An arginine on a helix stands out in the binding site of this target, an ABM domain-containing protein from Candidatus Tectomicrobia. Around it lie hydrophobic side chains from strands and loops. Every structure and outcome described here was computed, and none was measured.

Target sequence: MLTFTAKLTIKAGYEDEFECIMRMAVPKVREEPGNHAYIFHRSTDNPRVFMFYEVYENEEAFTAHRAHLKEMGIDLRALLDGSPALEFYEKLL

Starting binder, a nanobody of 124 residues: QVQLQQSGGGLVQAGGSLRLSCAASGRNFRLEDMGWFRQAPGKEREFVGGISSTGTTTTYADSVRGRFTISRDDAKATVYLQMNSLKPEDTAVYYCATAITLWGFTRESDFNIWGQGTQVTVSS

Here is the predicted structure of the unmutated complex.
Amino acid sequence: MLTFTAKLTIKAGYEDEFECIMRMAVPKVREEPGNHAYIFHRSTDNPRVFMFYEVYENEEAFTAHRAHLKEMGIDLRALLDGSPALEFYEKLL
Amino acid sequence: QVQLQQSGGGLVQAGGSLRLSCAASGRNFRLEDMGWFRQAPGKEREFVGGISSTGTTTTYADSVRGRFTISRDDAKATVYLQMNSLKPEDTAVYYCATAITLWGFTRESDFNIWGQGTQVTVSS
Repeated sequence: MLTFTAKLTIKAGYEDEFECIMRMAVPKVREEPGNHAYIFHRSTDNPRVFMFYEVYENEEAFTAHRAHLKEMGIDLRALLDGSPALEFYEKLL
Repeated sequence: QVQLQQSGGGLVQAGGSLRLSCAASGRNFRLEDMGWFRQAPGKEREFVGGISSTGTTTTYADSVRGRFTISRDDAKATVYLQMNSLKPEDTAVYYCATAITLWGFTRESDFNIWGQGTQVTVSS
């Protein structure tokens, strides 16, 4: 299992557009055979900060996920303030 | 979090060859696109070439195409730059860099983890 959080900071004024895109995309990501979790969060302290909790079967499943986003035409770089921050985890229990 | 350790630089005569190595520490090397960049004194840093995380796609700057080859060894978590037919114009500090993106492709602006750099000097 490949488990990580992805923290995104969105440019001021683009928060609603980002959320709209992701509300469409999240259900489609959850349909991916190799996706085990895709949970979309907003920071309670900073409304421009969002976090995804993501679990994939393996590295190939994550590669397939990135290709799926490309097929859907999803490229969020223009909406981001800086780079995504990824942190990887090992399931203990 | 990935850290990059470079090796293999040095002084070589024009027409010679040199192989640079870039070893990644951390757990997720197979998710990373890798790039090589260089910066000559007084010049801006320029892209040299890149290799996709799967190893199936390589790209090269026009100035090095046909002379430089990028490869990766996932078992050793290492990317290599084989430099052949070296010219004095290839003299620079060479940097490896990684990108891990949430999207299906990588742009030069996505490279955010950098090696320490290694000097390559090509004498005439």

Residues are numbered sequentially along each chain, not by an antibody scheme. At the start, the binder's CDR3 lay around that arginine, Arg77, with Ile100, Leu102 and Trp103 against the target's hydrophobic surface. In CDR1, Asn28 and Leu31 reached the target's Phe88. Each mutant was compared with the working design, the best found up to that point.

## Mutant 1: T101Q

The binder's Thr101, in CDR3, only grazed the target's Phe62, Arg66 and Arg77. Scoring T101Q suggested poorer binding. The mutant could not be placed reliably on the target, so its contacts are unknown, though a longer side chain may fit badly here. Threonine was kept.

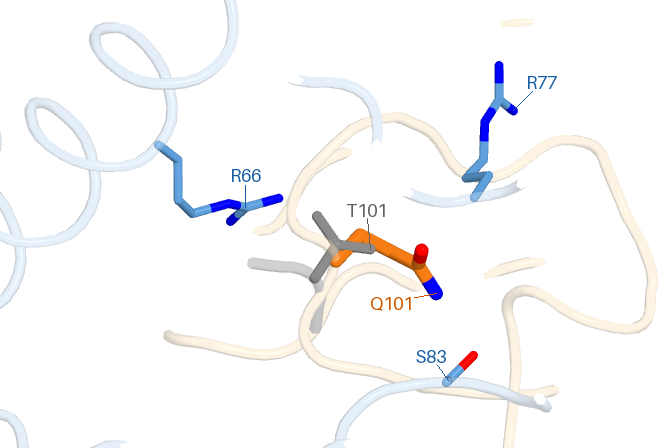
T101Q with the target's Arg66, Arg77 and Ser83, showing the old side chain in gray, the new one in orange and target residues in blue. These views use one predicted model apiece and draw its polar contacts as dashes; only those that persist from model to model count as bonds in the text.

## Mutant 2: T106A

Thr106, also in CDR3, brushed the target's Arg77. With T106A, predicted engagement intensified greatly, and this became the working design.

Alanine touched Arg77 just as lightly, but contacts shifted elsewhere. The binder's Ser53 gained a hydrogen bond to the target's Arg66, and Trp103 reached the target's Leu69 and Ile74. The binder's Gly104 lost its backbone bond to Arg66, and Asp110 lost its salt bridge to Arg77. Removing a branched side chain may have let the loop settle differently.

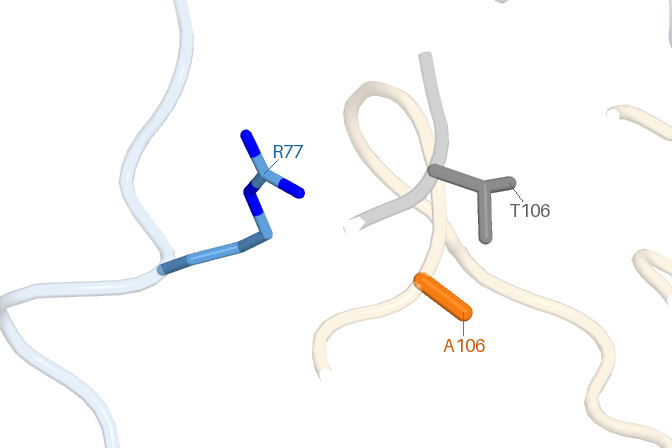
T106A beside the target's Arg77.

## Mutant 3: D110L

Asp110 of CDR3 now formed a hydrogen bond with Ser83 in a target loop. By the model's reckoning, D110L was a far weaker binder than the working design. No dependable pose emerged. Leucine's side chain cannot form that bond and presumably offered little in exchange, so aspartate stayed.

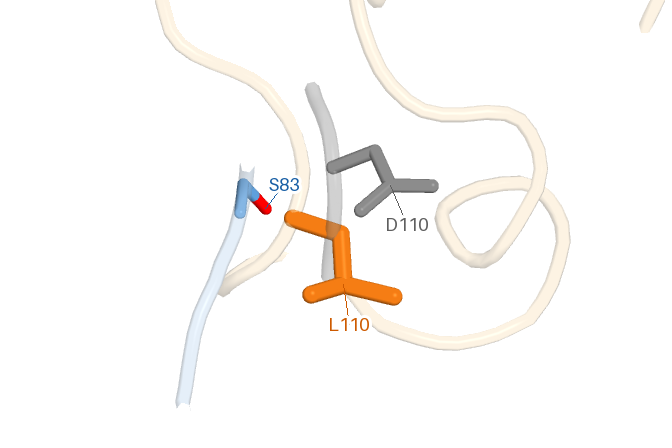
D110L laid onto the earlier design's pose, with the target's Ser83.

## Mutant 4: T101E

The binder's Thr101 now bonded through its backbone to the target's Arg66. As modelled, T101E greatly weakened binding and was dropped.

Glutamate kept that bond and lay against Arg77, while the binder's Asp110 regained its salt bridge to Arg77. However, the binder's Ser109 and Asp110 both lost their bonds to the target's Ser83. Together with T101Q, this suggests that a long side chain here disturbs the loop, whether charged or not.

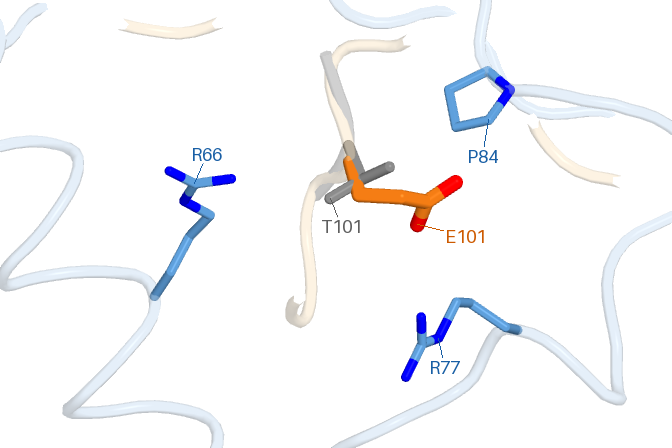
T101E with the target's Arg66, Arg77 and Pro84.

## Mutant 5: S109V

Ser109 of CDR3 made a backbone hydrogen bond to the target's Ser83. Scoring S109V suggested essentially unchanged binding. Valine merely skimmed Ser83, and the binder's Trp103 picked up the target's Leu8. Either the bond mattered little or the new contact offset its loss. Serine was retained.

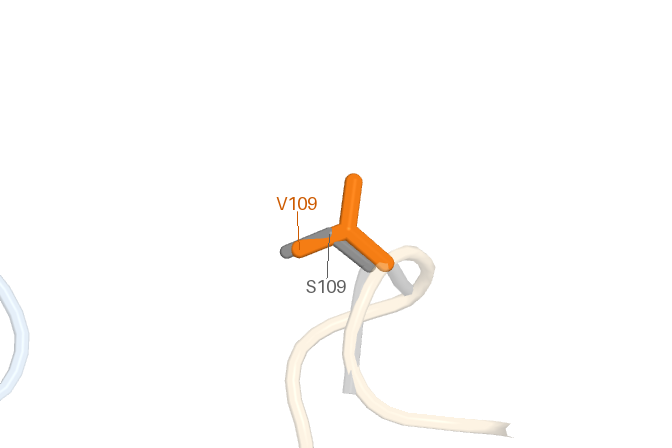
S109V, with no target residue near enough to be drawn.

## Mutant 6: D110S

D110S shortened the binder side chain that bonded to the target's Ser83. Predicted engagement faded sharply, and the binder's position was uncertain. A small hydroxyl group apparently could not replace the carboxylate, and aspartate remained.

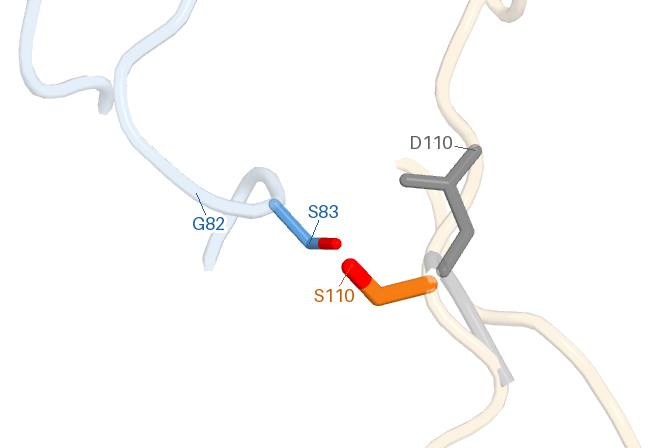
D110S laid onto the earlier design's pose, with the target's Gly82 and Ser83.

## Mutant 7: L31P

Leu31 of CDR1 nestled among the target's Leu2, Glu59, Phe62 and Phe88. The model rated L31P a far weaker binder, and it was discarded.

Proline touched only Glu59. The binder also lost Asn28's contact with Phe88 and the bonds from Thr101 to Arg66 and Asp110 to Ser83. Proline's short ring probably could not cover the hydrophobic patch, and it may have distorted CDR1.

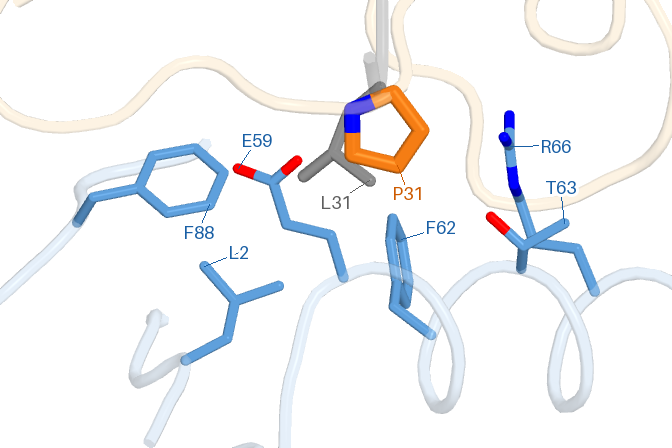
L31P with the target's Leu2, Glu59, Phe62, Thr63, Arg66 and Phe88.

## Mutant 8: N28Y

Asn28 of CDR1 rested on the target's Phe88. In the calculation, N28Y strengthened binding, and it joined T106A in the working design.

Tyrosine reached both Phe88 and Leu2, and its ring likely covered these strand residues better than a small amide could. The binder's Arg27 also gained a salt bridge to the target's Glu90, and Leu31 gained a backbone bond to Arg66.

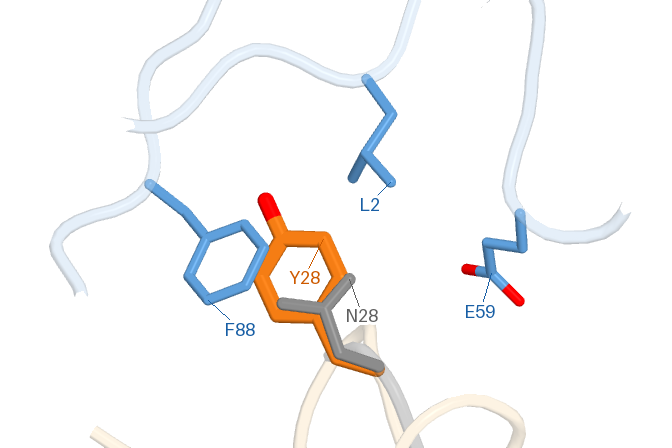
N28Y with the target's Leu2, Glu59 and Phe88.

## Mutant 9: D110W

The binder's Asp110 still bonded to the target's Ser83. Scoring D110W suggested poorer binding, so it was not adopted.

Tryptophan spread across the target's Arg77, Leu80, Gly82, Ser83 and Pro84. Meanwhile, the binder's Arg107 lost a bond to the Arg77 backbone and approached the target's like-charged Lys11. The binder's Leu102 left Pro84, and Leu31 lost its bond to Arg66. The broad ring seems to have repaid only part of these losses.

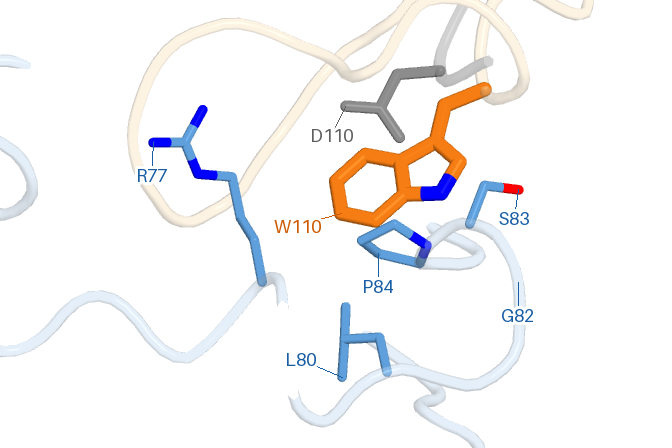
D110W with the target's Arg77, Leu80, Gly82, Ser83 and Pro84.

## Mutant 10: D110Y

D110Y put a phenol ring in place of the binder carboxylate that met the target's Ser83. Engagement was predicted to fall steeply, and no trustworthy pose was found. Aromatic character alone did not appear to suffice, and aspartate was kept.

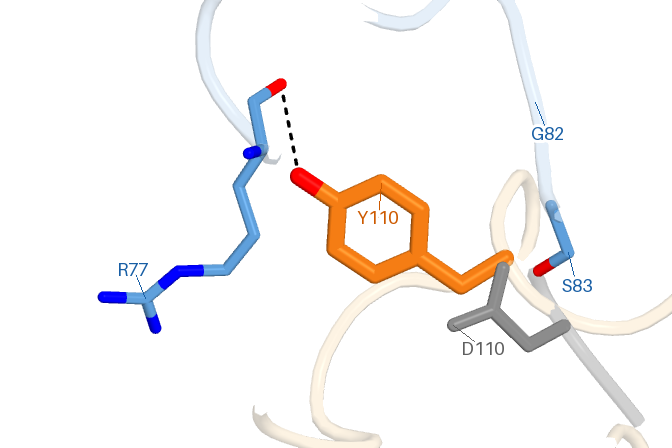
D110Y with the target's Arg77, Gly82 and Ser83.

## Mutant 11: E32R

Glu32 of CDR1 had no lasting contact with the target. By the model's reckoning, E32R was a stronger binder, and it entered the working design.

Arginine made no lasting contact either. The binder's Tyr28 gained the target's Glu59, while Leu31 lost Phe88 and Trp103 lost Leu69. These changes do not clearly explain the gain. Reversing the charge might suit a region that includes the acidic Glu59.

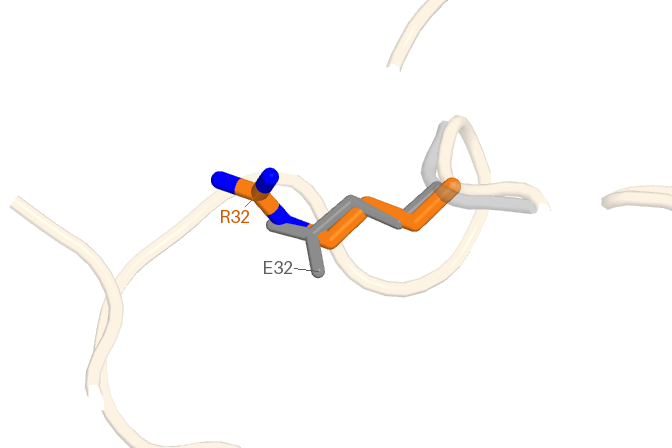
E32R, with no target residue close enough to appear.

## Mutant 12: D110N

D110N exchanged the binder's carboxylate at the target's Ser83 for a neutral amide of similar size. It greatly weakened predicted binding and was set aside.

Asparagine only brushed Arg77, Ser83 and Pro84. The binder's Arg107 lost its bonds to the backbone of the target's Arg77 and Gly82, and its charge came close to that of Arg77. Aspartate's negative charge may therefore help position Arg107.

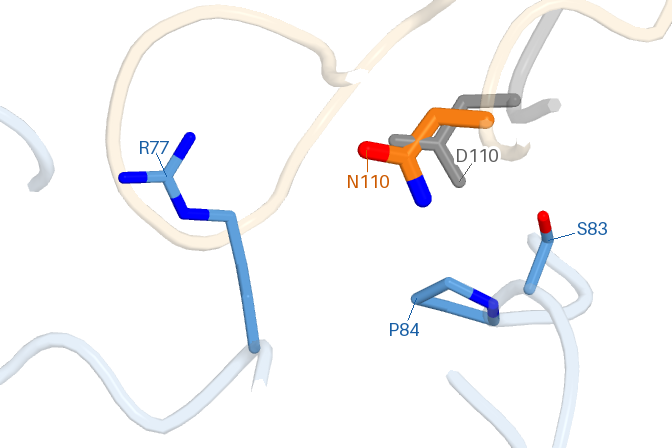
D110N with the target's Arg77, Ser83 and Pro84.

## Mutant 13: D110W

Tryptophan again replaced the binder's Asp110, partner of the target's Ser83, now in a design carrying E32R. Scoring suggested about the same binding, and aspartate stayed.

The ring covered the same target residues as before. The binder's Arg107 again neared Lys11, this time losing its bond to Gly82, and Tyr28 left Glu59. Extensive packing may roughly replace aspartate's contribution, although the contacts do not show why the balance differed between the two backgrounds.

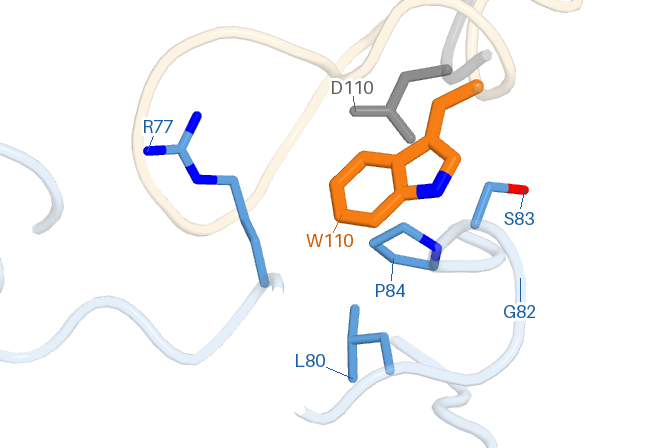
D110W with the target's Arg77, Leu80, Gly82, Ser83 and Pro84.

## Mutant 14: Y28I

The binder's Tyr28 lay against the target's Leu2, Glu59 and Phe88. With Y28I, predicted engagement faded, and tyrosine was retained. Isoleucine touched only Phe88, as asparagine had, although the binder's Leu31 regained that residue too. Reach seems to matter here more than hydrophobicity alone.

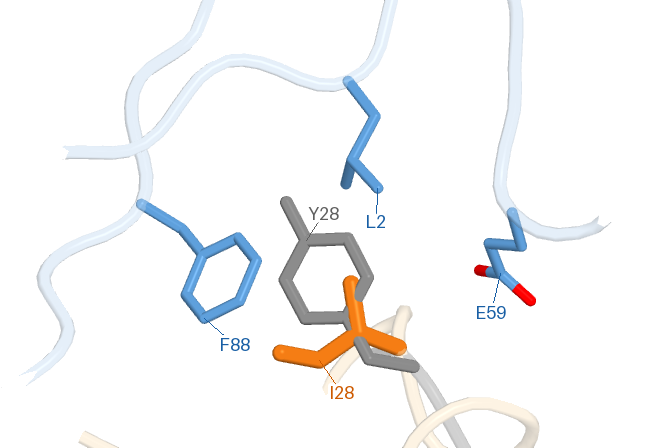
Y28I with the target's Leu2, Glu59 and Phe88.

## Mutant 15: L31D

The binder's Leu31 contacted the target's Leu2, Glu59 and Phe62, and its backbone bonded to Arg66. The model judged L31D a far weaker binder, so leucine remained.

Aspartate kept the backbone bond and added a hydrogen bond to the target's Thr63, but it lost Leu2 and put a negative charge beside Glu59. As with proline, lost hydrophobic cover probably hurt, here compounded by repulsion.

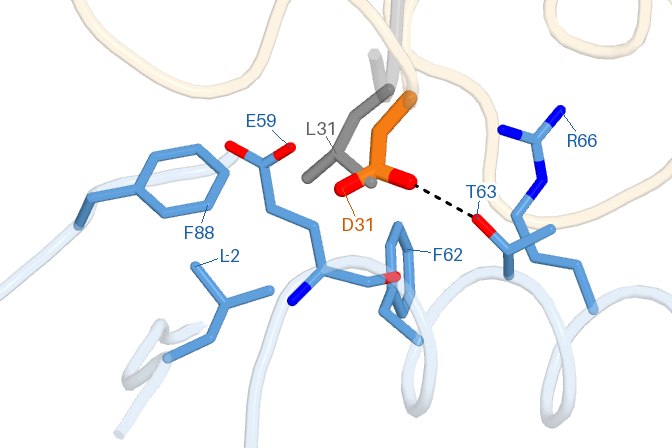
L31D with the target's Leu2, Glu59, Phe62, Thr63, Arg66 and Phe88.

## Mutant 16: I100L

Ile100 of CDR3 sat on the target's strand residues Leu86 and Phe88. As modelled, I100L weakened binding and was not kept. Leucine touched the same residues, and the binder's Trp103 regained Leu69, so the contacts do not account for the decline. Isoleucine's branching near the backbone may fit better.

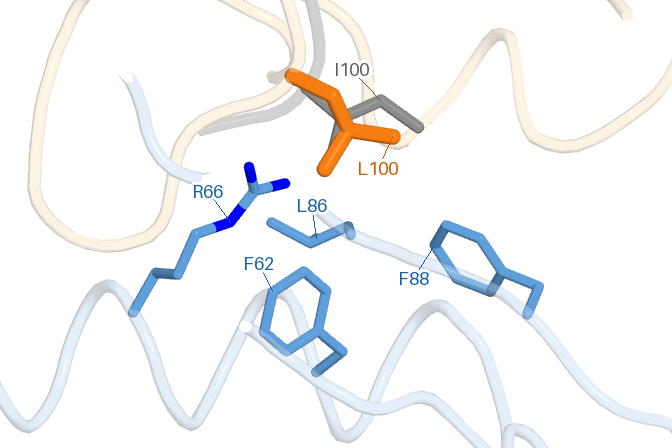
I100L with the target's Phe62, Arg66, Leu86 and Phe88.

## What the target asks of a binder

The best design was N28Y+E32R+T106A. It was predicted to bind far better than the starting nanobody, with a confidently modelled interface.

Final sequence: QVQLQQSGGGLVQAGGSLRLSCAASGRYFRLRDMGWFRQAPGKEREFVGGISSTGTTTTYADSVRGRFTISRDDAKATVYLQMNSLKPEDTAVYYCATAITLWGFARESDFNIWGQGTQVTVSS

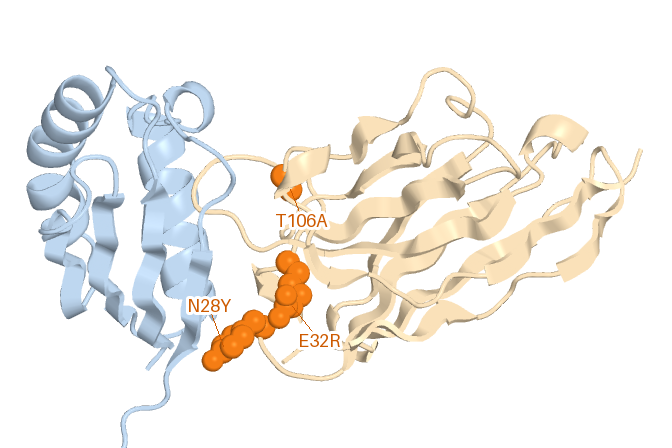
The final complex, with the target in pale blue, the binder in pale orange and side chains that differ from the start as orange spheres.

The predictions favor hydrophobic cover for the target's strands. That means a large ring at binder position 28 over Leu2 and Phe88, leucine at 31 against Leu2 and Phe62, and isoleucine at 100 on Leu86 and Phe88. The binder's Leu102 and Trp103, never varied, extend this cover, the former over Ala6, Leu8, Pro84 and Leu86, and the latter over Phe18, Ile74, Leu76 and Leu80.

Polar contacts complete the modelled interface. The target's Arg66 bonds to the binder's Ser53 and to the backbone at 31 and 101, Arg77 to Phe105 and Arg107, and Glu90 to Arg27. Aspartate is favored at binder position 110, facing Ser83, where only tryptophan matched it, and in just one background. Alanine at 106 and arginine at 32 are favored despite little or no direct contact.

The predictions argue against long polar side chains at binder position 101, proline or an acid at 31, and shorter side chains at 28. They also discourage giving up the carboxylate at 110 without broad packing in return.